Engineer: How does a small protein cover exposed leucine, methionine and phenylalanine side chains while also suiting the polar groups around them? That is the problem at a largely helical site on Alba, an archaeal DNA/RNA-binding protein.

The target sequence is: MGAKKDNNLYIGKRSTHSYVLAAMMVLNEHDTCVIKARGRAISHAVDVAEVLRNRFMKNLKVADIQIGTEVLTGRNGKETNVPFIEITVGKDS

The starting minibinder, of 84 residues, is: DPYVFEIKVGPINLEKFVRVVREEPGVTDVKAVRESENIVVVTFRYRGKFFAVLFRRDGGVSAKVAGEEDFRDWVRRLLERARQ

In silico complex, binder last:
Amino acid sequence: MGAKKDNNLYIGKRSTHSYVLAAMMVLNEHDTCVIKARGRAISHAVDVAEVLRNRFMKNLKVADIQIGTEVLTGRNGKETNVPFIEITVGKDS
Amino acid sequence: DPYVFEIKVGPINLEKFVRVVREEPGVTDVKAVRESENIVVVTFRYRGKFFAVLFRRDGGVSAKVAGEEDFRDWVRRLLERARQ
Repeated sequence: MGAKKDNNLYIGKRSTHSYVLAAMMVLNEHDTCVIKARGRAISHAVDVAEVLRNRFMKNLKVADIQIGTEVLTGRNGKETNVPFIEITVGKDS
Repeated sequence: DPYVFEIKVGPINLEKFVRVVREEPGVTDVKAVRESENIVVVTFRYRGKFFAVLFRRDGGVSAKVAGEEDFRDWVRRLLERARQ
């Protein structure tokens, strides 16, 4: 198992620079990277995209931004509305 | 992320690390990017595989690495050759 198989990057609790490094791995293997986050991690996903684009890959463009709300069902059966974002970044062709 | 890991190696001389990486047989496309006053990332390729190594100037004894984990020991050896 050498390279990443898909172009998704899921943002969680690791540092911004950890995700920036991971995104660079994705973009090395794919033309685009989809930075995905839910809830409180959304602000972090924007930080990752901006640091990546402004500091490391200046020809990187934001190709698409999708936002929405997912309904998640907990173990007790309660439904929770959770916002999400998907930021697609790509290298200039 | 399974491709980002840390290596504890002690204080690293950045200029020496860049030189070690550039001189390593099979390594290509070496670039160093200063992200801030305290953070530098060195990127390169080895055997067609991409690597990124992040250094913090504020005294960390570890480096954060993006790359295939099977190459952890190889990256560690490069870092050790660049110790201060």

Analyst: The binder lays its strands across target Leu21, Met24, Met25 and Phe56, with target His17, Asn28 and Arg55 offering polar partners. Every structure here is predicted, and every binding outcome is computed from those structures rather than measured.

Engineer: How does aspartate in place of binder Glu35 affect recognition?

Analyst: Glu35 touches target His17, Arg55 and Phe56, with a hydrogen bond to His17 and a backbone hydrogen bond to Arg55. Predicted recognition improves, and the change enters the working design. Asp35 keeps the His17 bond and forms a salt bridge with Arg55, probably because the shorter side chain positions its charge better.

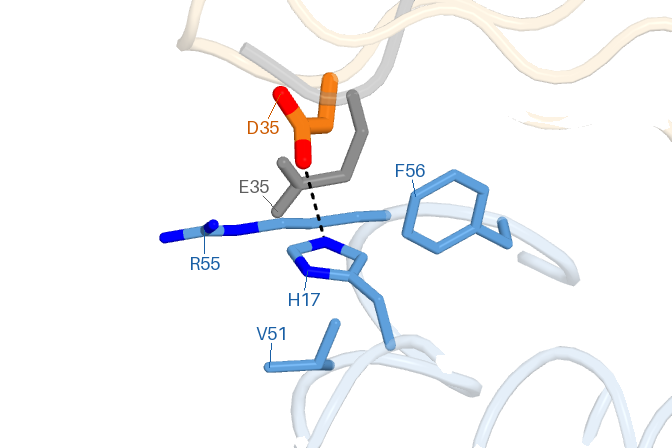
Aspartate (orange) in place of binder Glu35 (gray), with target His17, Val51, Arg55 and Phe56 in blue. In every panel, a dashed line is a polar contact in that particular model; only those that persist from model to model count as bonds in the text.

Engineer: Is tyrosine in place of binder Phe50 likely to harm binding?

Analyst: Phe50 rests against target Met24, Met25 and Asn28. Yes, the change is predicted to be harmful. Tyr50 loses Met24, although binder Pro2 gains target Ala22. The added hydroxyl may be awkward in these surroundings.

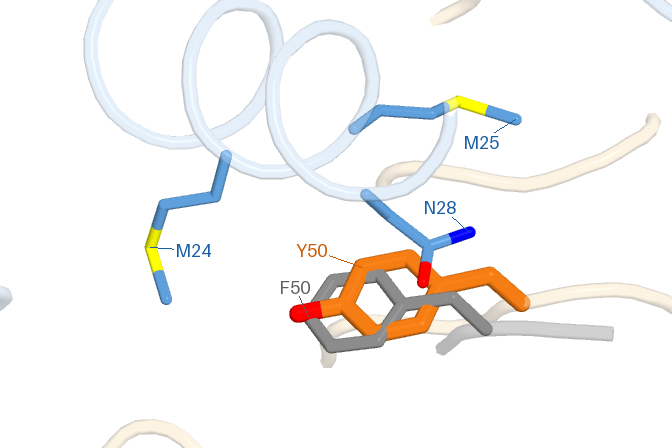
Tyrosine in place of binder Phe50, with target Met24, Met25 and Asn28.

Engineer: Before I order lysine in place of binder Val65, does it hurt binding?

Analyst: Val65 only grazes target Leu21. Yes, predicted binding suffers greatly, and no reliable arrangement of the complex emerges. With so little direct contact, the valine may matter mainly by supporting the binder's fold.

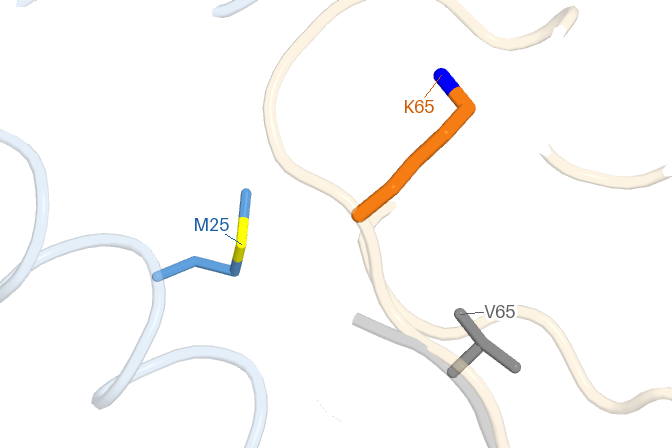
Lysine in place of binder Val65, overlaid on the earlier design's pose, with target Met25.

Engineer: What does threonine in place of binder Val65 do to recognition?

Analyst: This replaces the same valine at the fringe of target Leu21. Modelled recognition falls sharply. Thr65 just brushes target Met25, while binder Val4, Asp35 and Val41 lose packing against target Ser18, Arg55 and Leu21, respectively. Threonine has nearly valine's shape, so both replacements suggest a need for a nonpolar side chain.

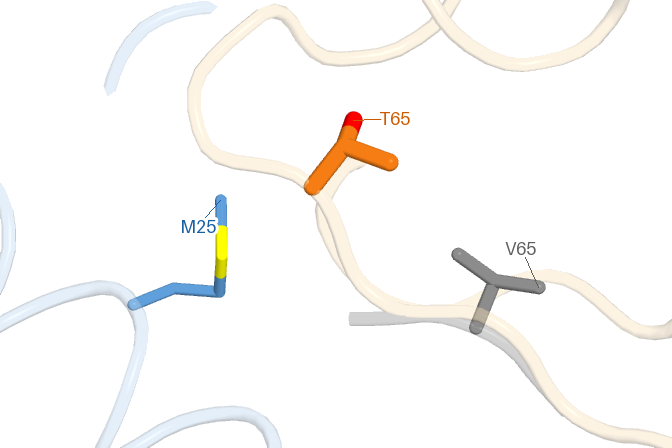
Threonine in place of binder Val65, with target Met25 and the old binder overlaid on the new pose.

Engineer: Is leucine in place of binder Phe50 likely to be harmful?

Analyst: It removes the ring touching target Met24, Met25 and Asn28. No, the prediction is neutral, and Phe50 stays. Leu50 keeps only Met25 and Asn28. Binder Lys64 gains a hydrogen bond to target Ser18, which binder Val4 lets go. Apparently neither an aromatic ring nor its Met24 contact is essential.

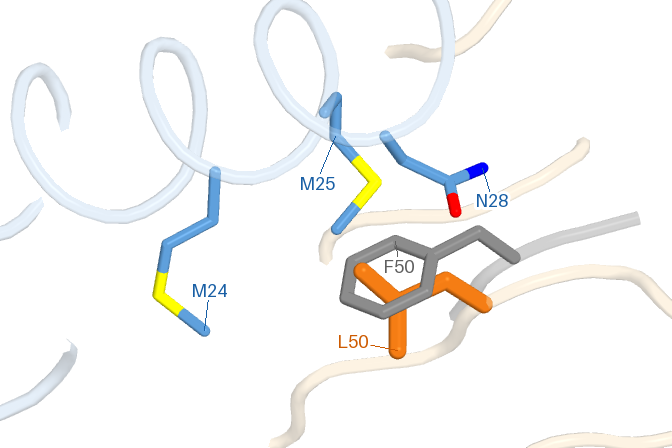
Leucine in place of binder Phe50, with target Met24, Met25 and Asn28.

Engineer: Before alanine in place of binder Phe50 goes on the order sheet, does it hurt?

Analyst: That trims the ring beside target Met24, Met25 and Asn28 to a methyl. Yes, computed binding suffers. Ala50 still reaches Met25 and Asn28, but binder Asp35 loses target Phe56. Since leucine is tolerated, hydrophobic bulk probably counts here.

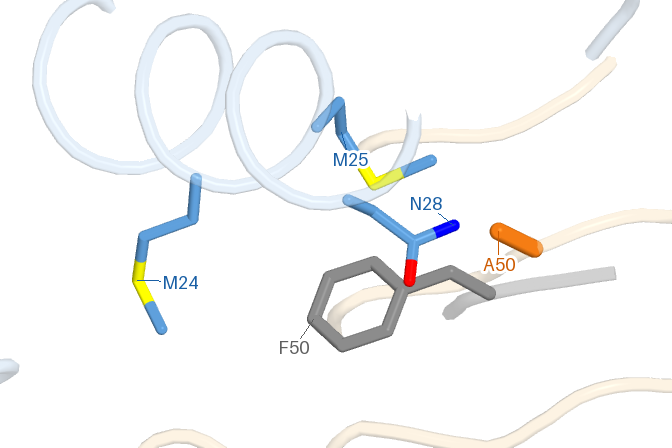
Alanine in place of binder Phe50, with target Met24, Met25 and Asn28.

Engineer: How does recognition respond to valine in place of binder Ala66?

Analyst: Ala66 sits against target Leu21 and Met25. Predicted recognition suffers. Val66 touches both, but binder Val4 loses target Ser18. The extra methyl groups may push closely fitted surfaces apart.

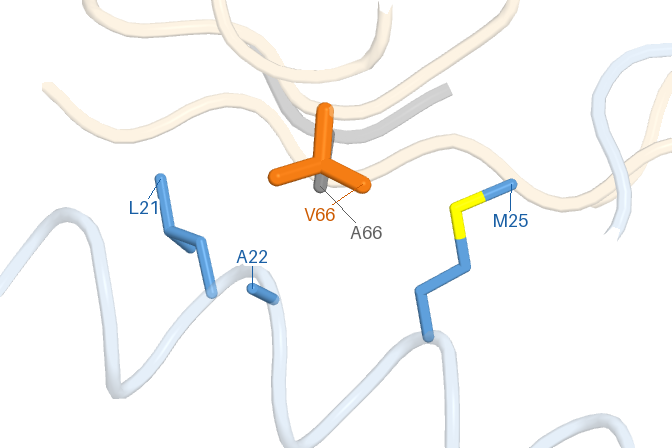
Valine in place of binder Ala66, with target Leu21, Ala22 and Met25.

Engineer: Would phenylalanine in place of binder Ala66 be harmful?

Analyst: It puts a ring where a methyl meets target Leu21 and Met25. Yes, the expected harm is large. The binder has no dependable placement from which to read contacts, but a lack of room is a plausible cause.

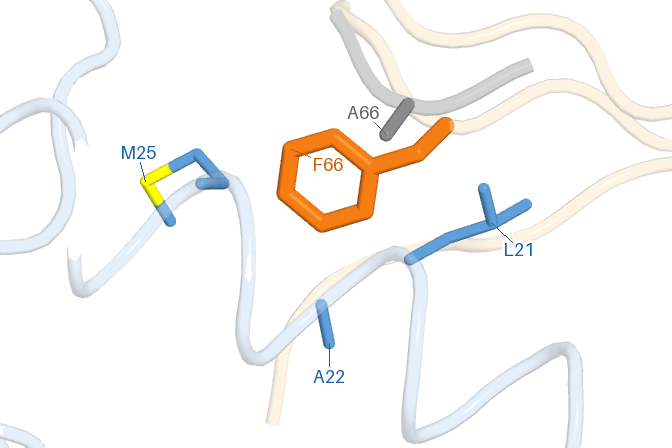
Phenylalanine in place of binder Ala66, with target Leu21, Ala22 and Met25.

Engineer: And if I order leucine in place of binder Ala66, does binding suffer?

Analyst: The alanine's partners are again target Leu21 and Met25. Yes, predicted binding suffers badly, and the complex cannot be placed with confidence. Even a more flexible hydrophobic side chain seems too big.

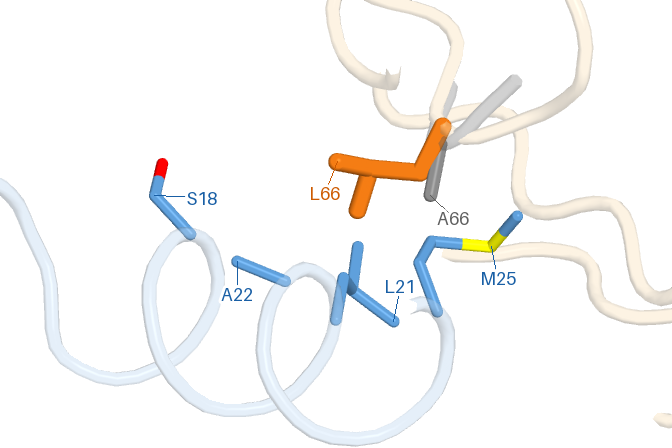
Leucine in place of binder Ala66, with target Ser18, Leu21, Ala22 and Met25.

Engineer: What happens to recognition with threonine in place of binder Val4, lysine in place of Arg34 and alanine in place of Thr43, all in one step?

Analyst: Val4 contacts target Ser18, Leu21 and Ala22, while Arg34 skims target Arg55 and Thr43 skims target Met24. Modelled recognition is far poorer. The binder shifts, leaving Thr4 and Lys34 without stable partners. Ala43 meets target Phe56, which binder Asp35 and Val41 both lose. Added polarity at position 4 could be responsible, but no change is isolated.

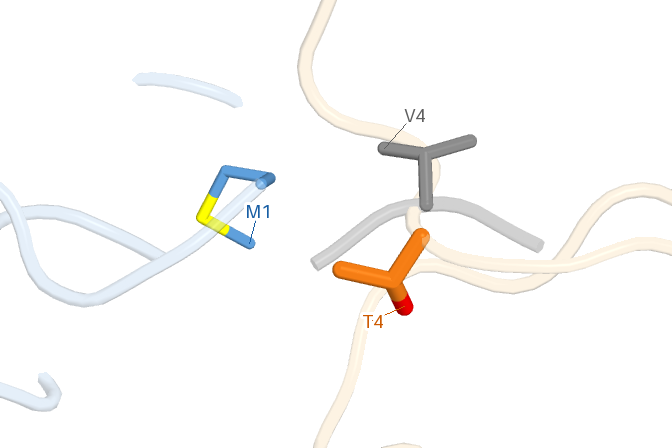
Threonine in place of binder Val4, with target Met1 and the old binder overlaid on the new pose.

Engineer: Is leucine in place of binder Lys64 likely to harm binding?

Analyst: Lys64 makes only glancing contact with target Ser15, Ser18 and Leu21. No, the change is predicted to be beneficial, and it joins Asp35 in the working design. Leu64 settles against target His17 and Ser18. It probably covers this stretch of helix without the cost of stripping water from a charge.

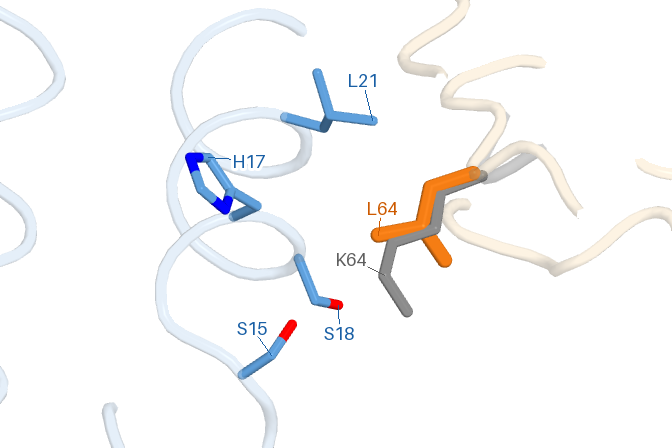
Leucine in place of binder Lys64, with target Ser15, His17, Ser18 and Leu21.

Engineer: Before I order leucine in place of binder Val41, does it hurt?

Analyst: Val41 now touches target Leu21, Met24 and Phe56. No, the computed effect is essentially neutral, and Val41 stays. Leu41 keeps Met24 and Phe56 but gives up Leu21, which binder Leu64 picks up, so the differences may cancel.

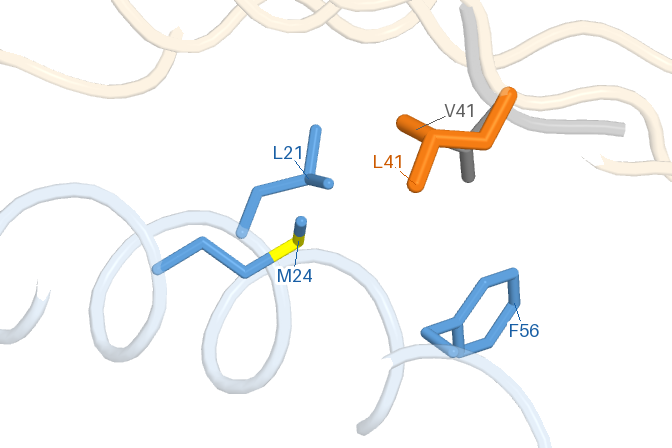
Leucine in place of binder Val41, with target Leu21, Met24 and Phe56.

Engineer: How is recognition affected by asparagine in place of binder Asp1, lysine in place of Arg34 and phenylalanine in place of Leu64?

Analyst: Asp1 lightly touches target Lys4, Leu9, Arg14 and Ala22, Arg34 grazes target Arg55, and Leu64 lies against target His17 and Ser18. Predicted recognition suffers. Asn1 contacts target Leu9 and hydrogen bonds to the backbone of target Tyr10, Lys34 still grazes Arg55, and Phe64 only skims target Ser18 and Leu21. Looser packing at 64 is one possible cause, though the changes cannot be separated.

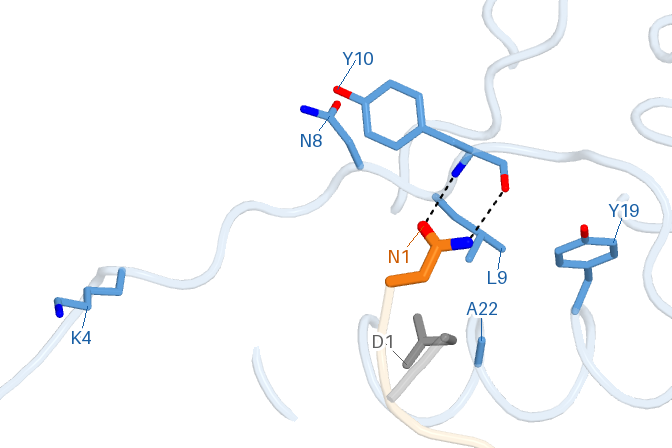
Asparagine in place of binder Asp1, with target residues including Lys4, Leu9, Tyr10 and Ala22.

Engineer: Is it harmful to combine tryptophan in place of binder Tyr3, histidine in place of Leu54 and lysine in place of Glu68?

Analyst: Tyr3 contacts target Lys4 and Met25, Leu54 contacts target His17 and Leu21, and Glu68 brushes target Met1. Yes, this step is predicted to be very harmful. Trp3 adds target Ala22, His54 keeps the leucine's partners, and Lys68 has no lasting contact. Those contacts do not explain the drop, though burying polar histidine against Leu21 might contribute.

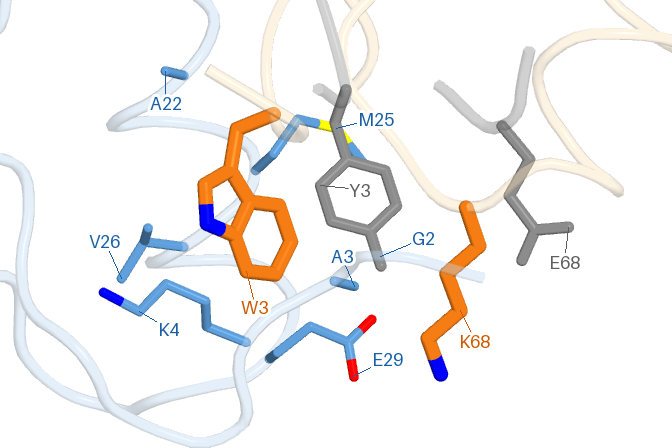
Tryptophan in place of binder Tyr3 and lysine in place of Glu68, with target residues including Lys4, Ala22, Met25 and Glu29.

Engineer: If I order just isoleucine in place of binder Glu68, does that hurt?

Analyst: Glu68 sits in a loop, scarcely reaching target Met1. Yes, expected binding suffers. Ile68 rests against Met1, but binder Leu64 loses target Ser18. Contact with a probably mobile chain end may be a poor trade for contact with the helix.

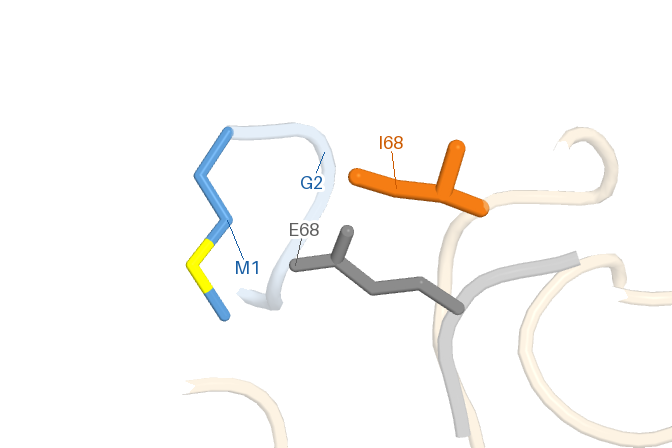
Isoleucine in place of binder Glu68, with target Met1 and Gly2.

Engineer: What is the effect on recognition of lysine in place of binder Glu6, isoleucine in place of Val41 and tyrosine in place of Phe50?

Analyst: Glu6 has no consistent target partner. Val41 touches target Leu21, Met24 and Phe56, and Phe50 touches target Met24, Met25 and Asn28. Predicted recognition improves, and all three changes enter the working design. Lys6 stays off the target, Ile41 keeps the valine's partners, and Tyr50 loses Met24. Binder Arg56 gains a hydrogen bond to target His17, and binder Leu64 reaches Leu21. Tyrosine alone is unfavorable in the earlier design, so fuller packing by Ile41 or an indirect effect of Lys6 may contribute, but neither is tested alone.

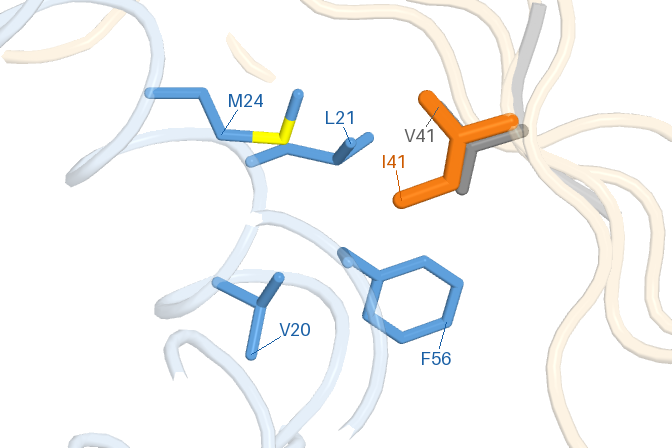
Isoleucine in place of binder Val41, with target Val20, Leu21, Met24 and Phe56.

Engineer: Is alanine in place of binder Gly67 likely to be harmful?

Analyst: This loop glycine just brushes target Met25. Yes, the predicted harm is large. Ala67 brushes it too, and binder Tyr50 gains target Met24, but the bond from binder Arg56 to target His17 disappears. The loop may need a backbone shape that glycine adopts more easily.

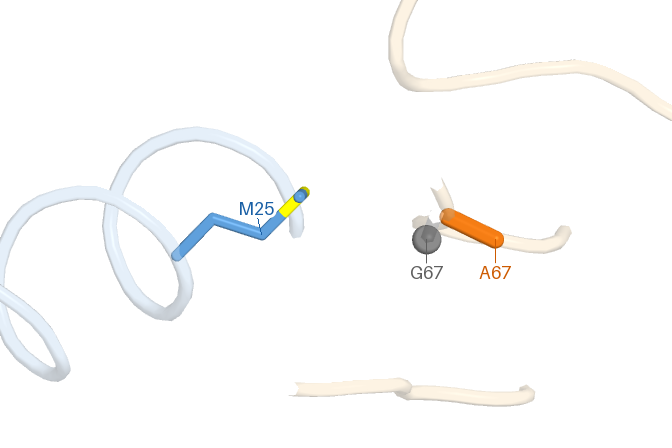
Alanine in place of binder Gly67, with target Met25.

Engineer: Before I order isoleucine in place of binder Ala66, does it hurt binding?

Analyst: Ala66 still nestles against target Leu21 and Met25. Yes, modelled binding suffers greatly. Ile66 keeps Met25 but exchanges Leu21 for target Ala22. Binder Arg56 loses its bond to target His17, and binder Leu64 loses target Ser18. Crowding would account for all four replacements here.

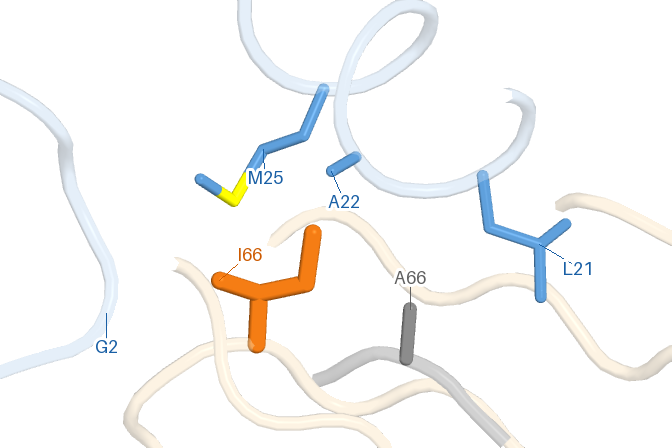
Isoleucine in place of binder Ala66, with target Gly2, Leu21, Ala22 and Met25 and the old binder overlaid on the new pose.

Engineer: Which design comes out best overall?

Analyst: The working design carrying Lys6, Asp35, Ile41, Tyr50 and Leu64. Its predicted binding is far better than the starting design's, and its interface is modelled with confidence.

Its sequence is: DPYVFKIKVGPINLEKFVRVVREEPGVTDVKAVRDSENIVIVTFRYRGKYFAVLFRRDGGVSALVAGEEDFRDWVRRLLERARQ

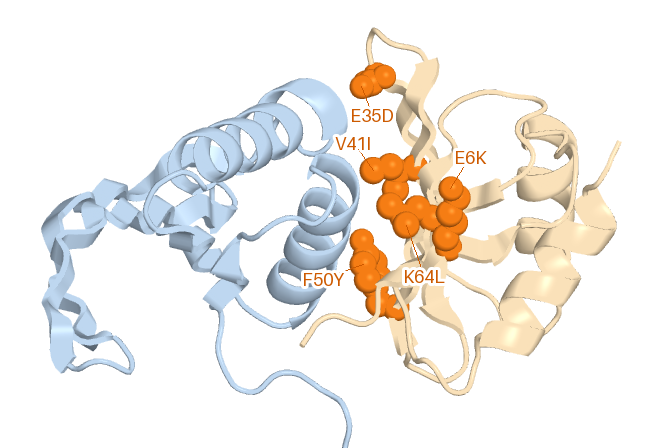
The whole final complex, with the target pale blue, the binder pale orange and side chains that differ from the start as orange spheres.

Engineer: So what does this target want from a binder?

Analyst: The predictions favor a closely fitted hydrophobic face. Binder Val4, Ile41, Leu54, Leu64 and Ala66 surround target Leu21, while binder Val33, Ile39 and Ile41 cover target Phe56. Leucine suits position 64 better than lysine, and position 50 needs some bulk against target Met25, with tyrosine supported only in combination. At the polar rim, binder Asp35 and Glu37 form salt bridges with target Arg55, and binder Arg45 and Arg56 hydrogen bond to target Asn28 and His17, respectively.

The predictions argue against enlarging binder Ala66 or Gly67, making Val65 polar, or putting isoleucine in place of Glu68. Hydrophobic bulk appears to help only where there is room for it, and residues that hardly meet the target can still matter greatly.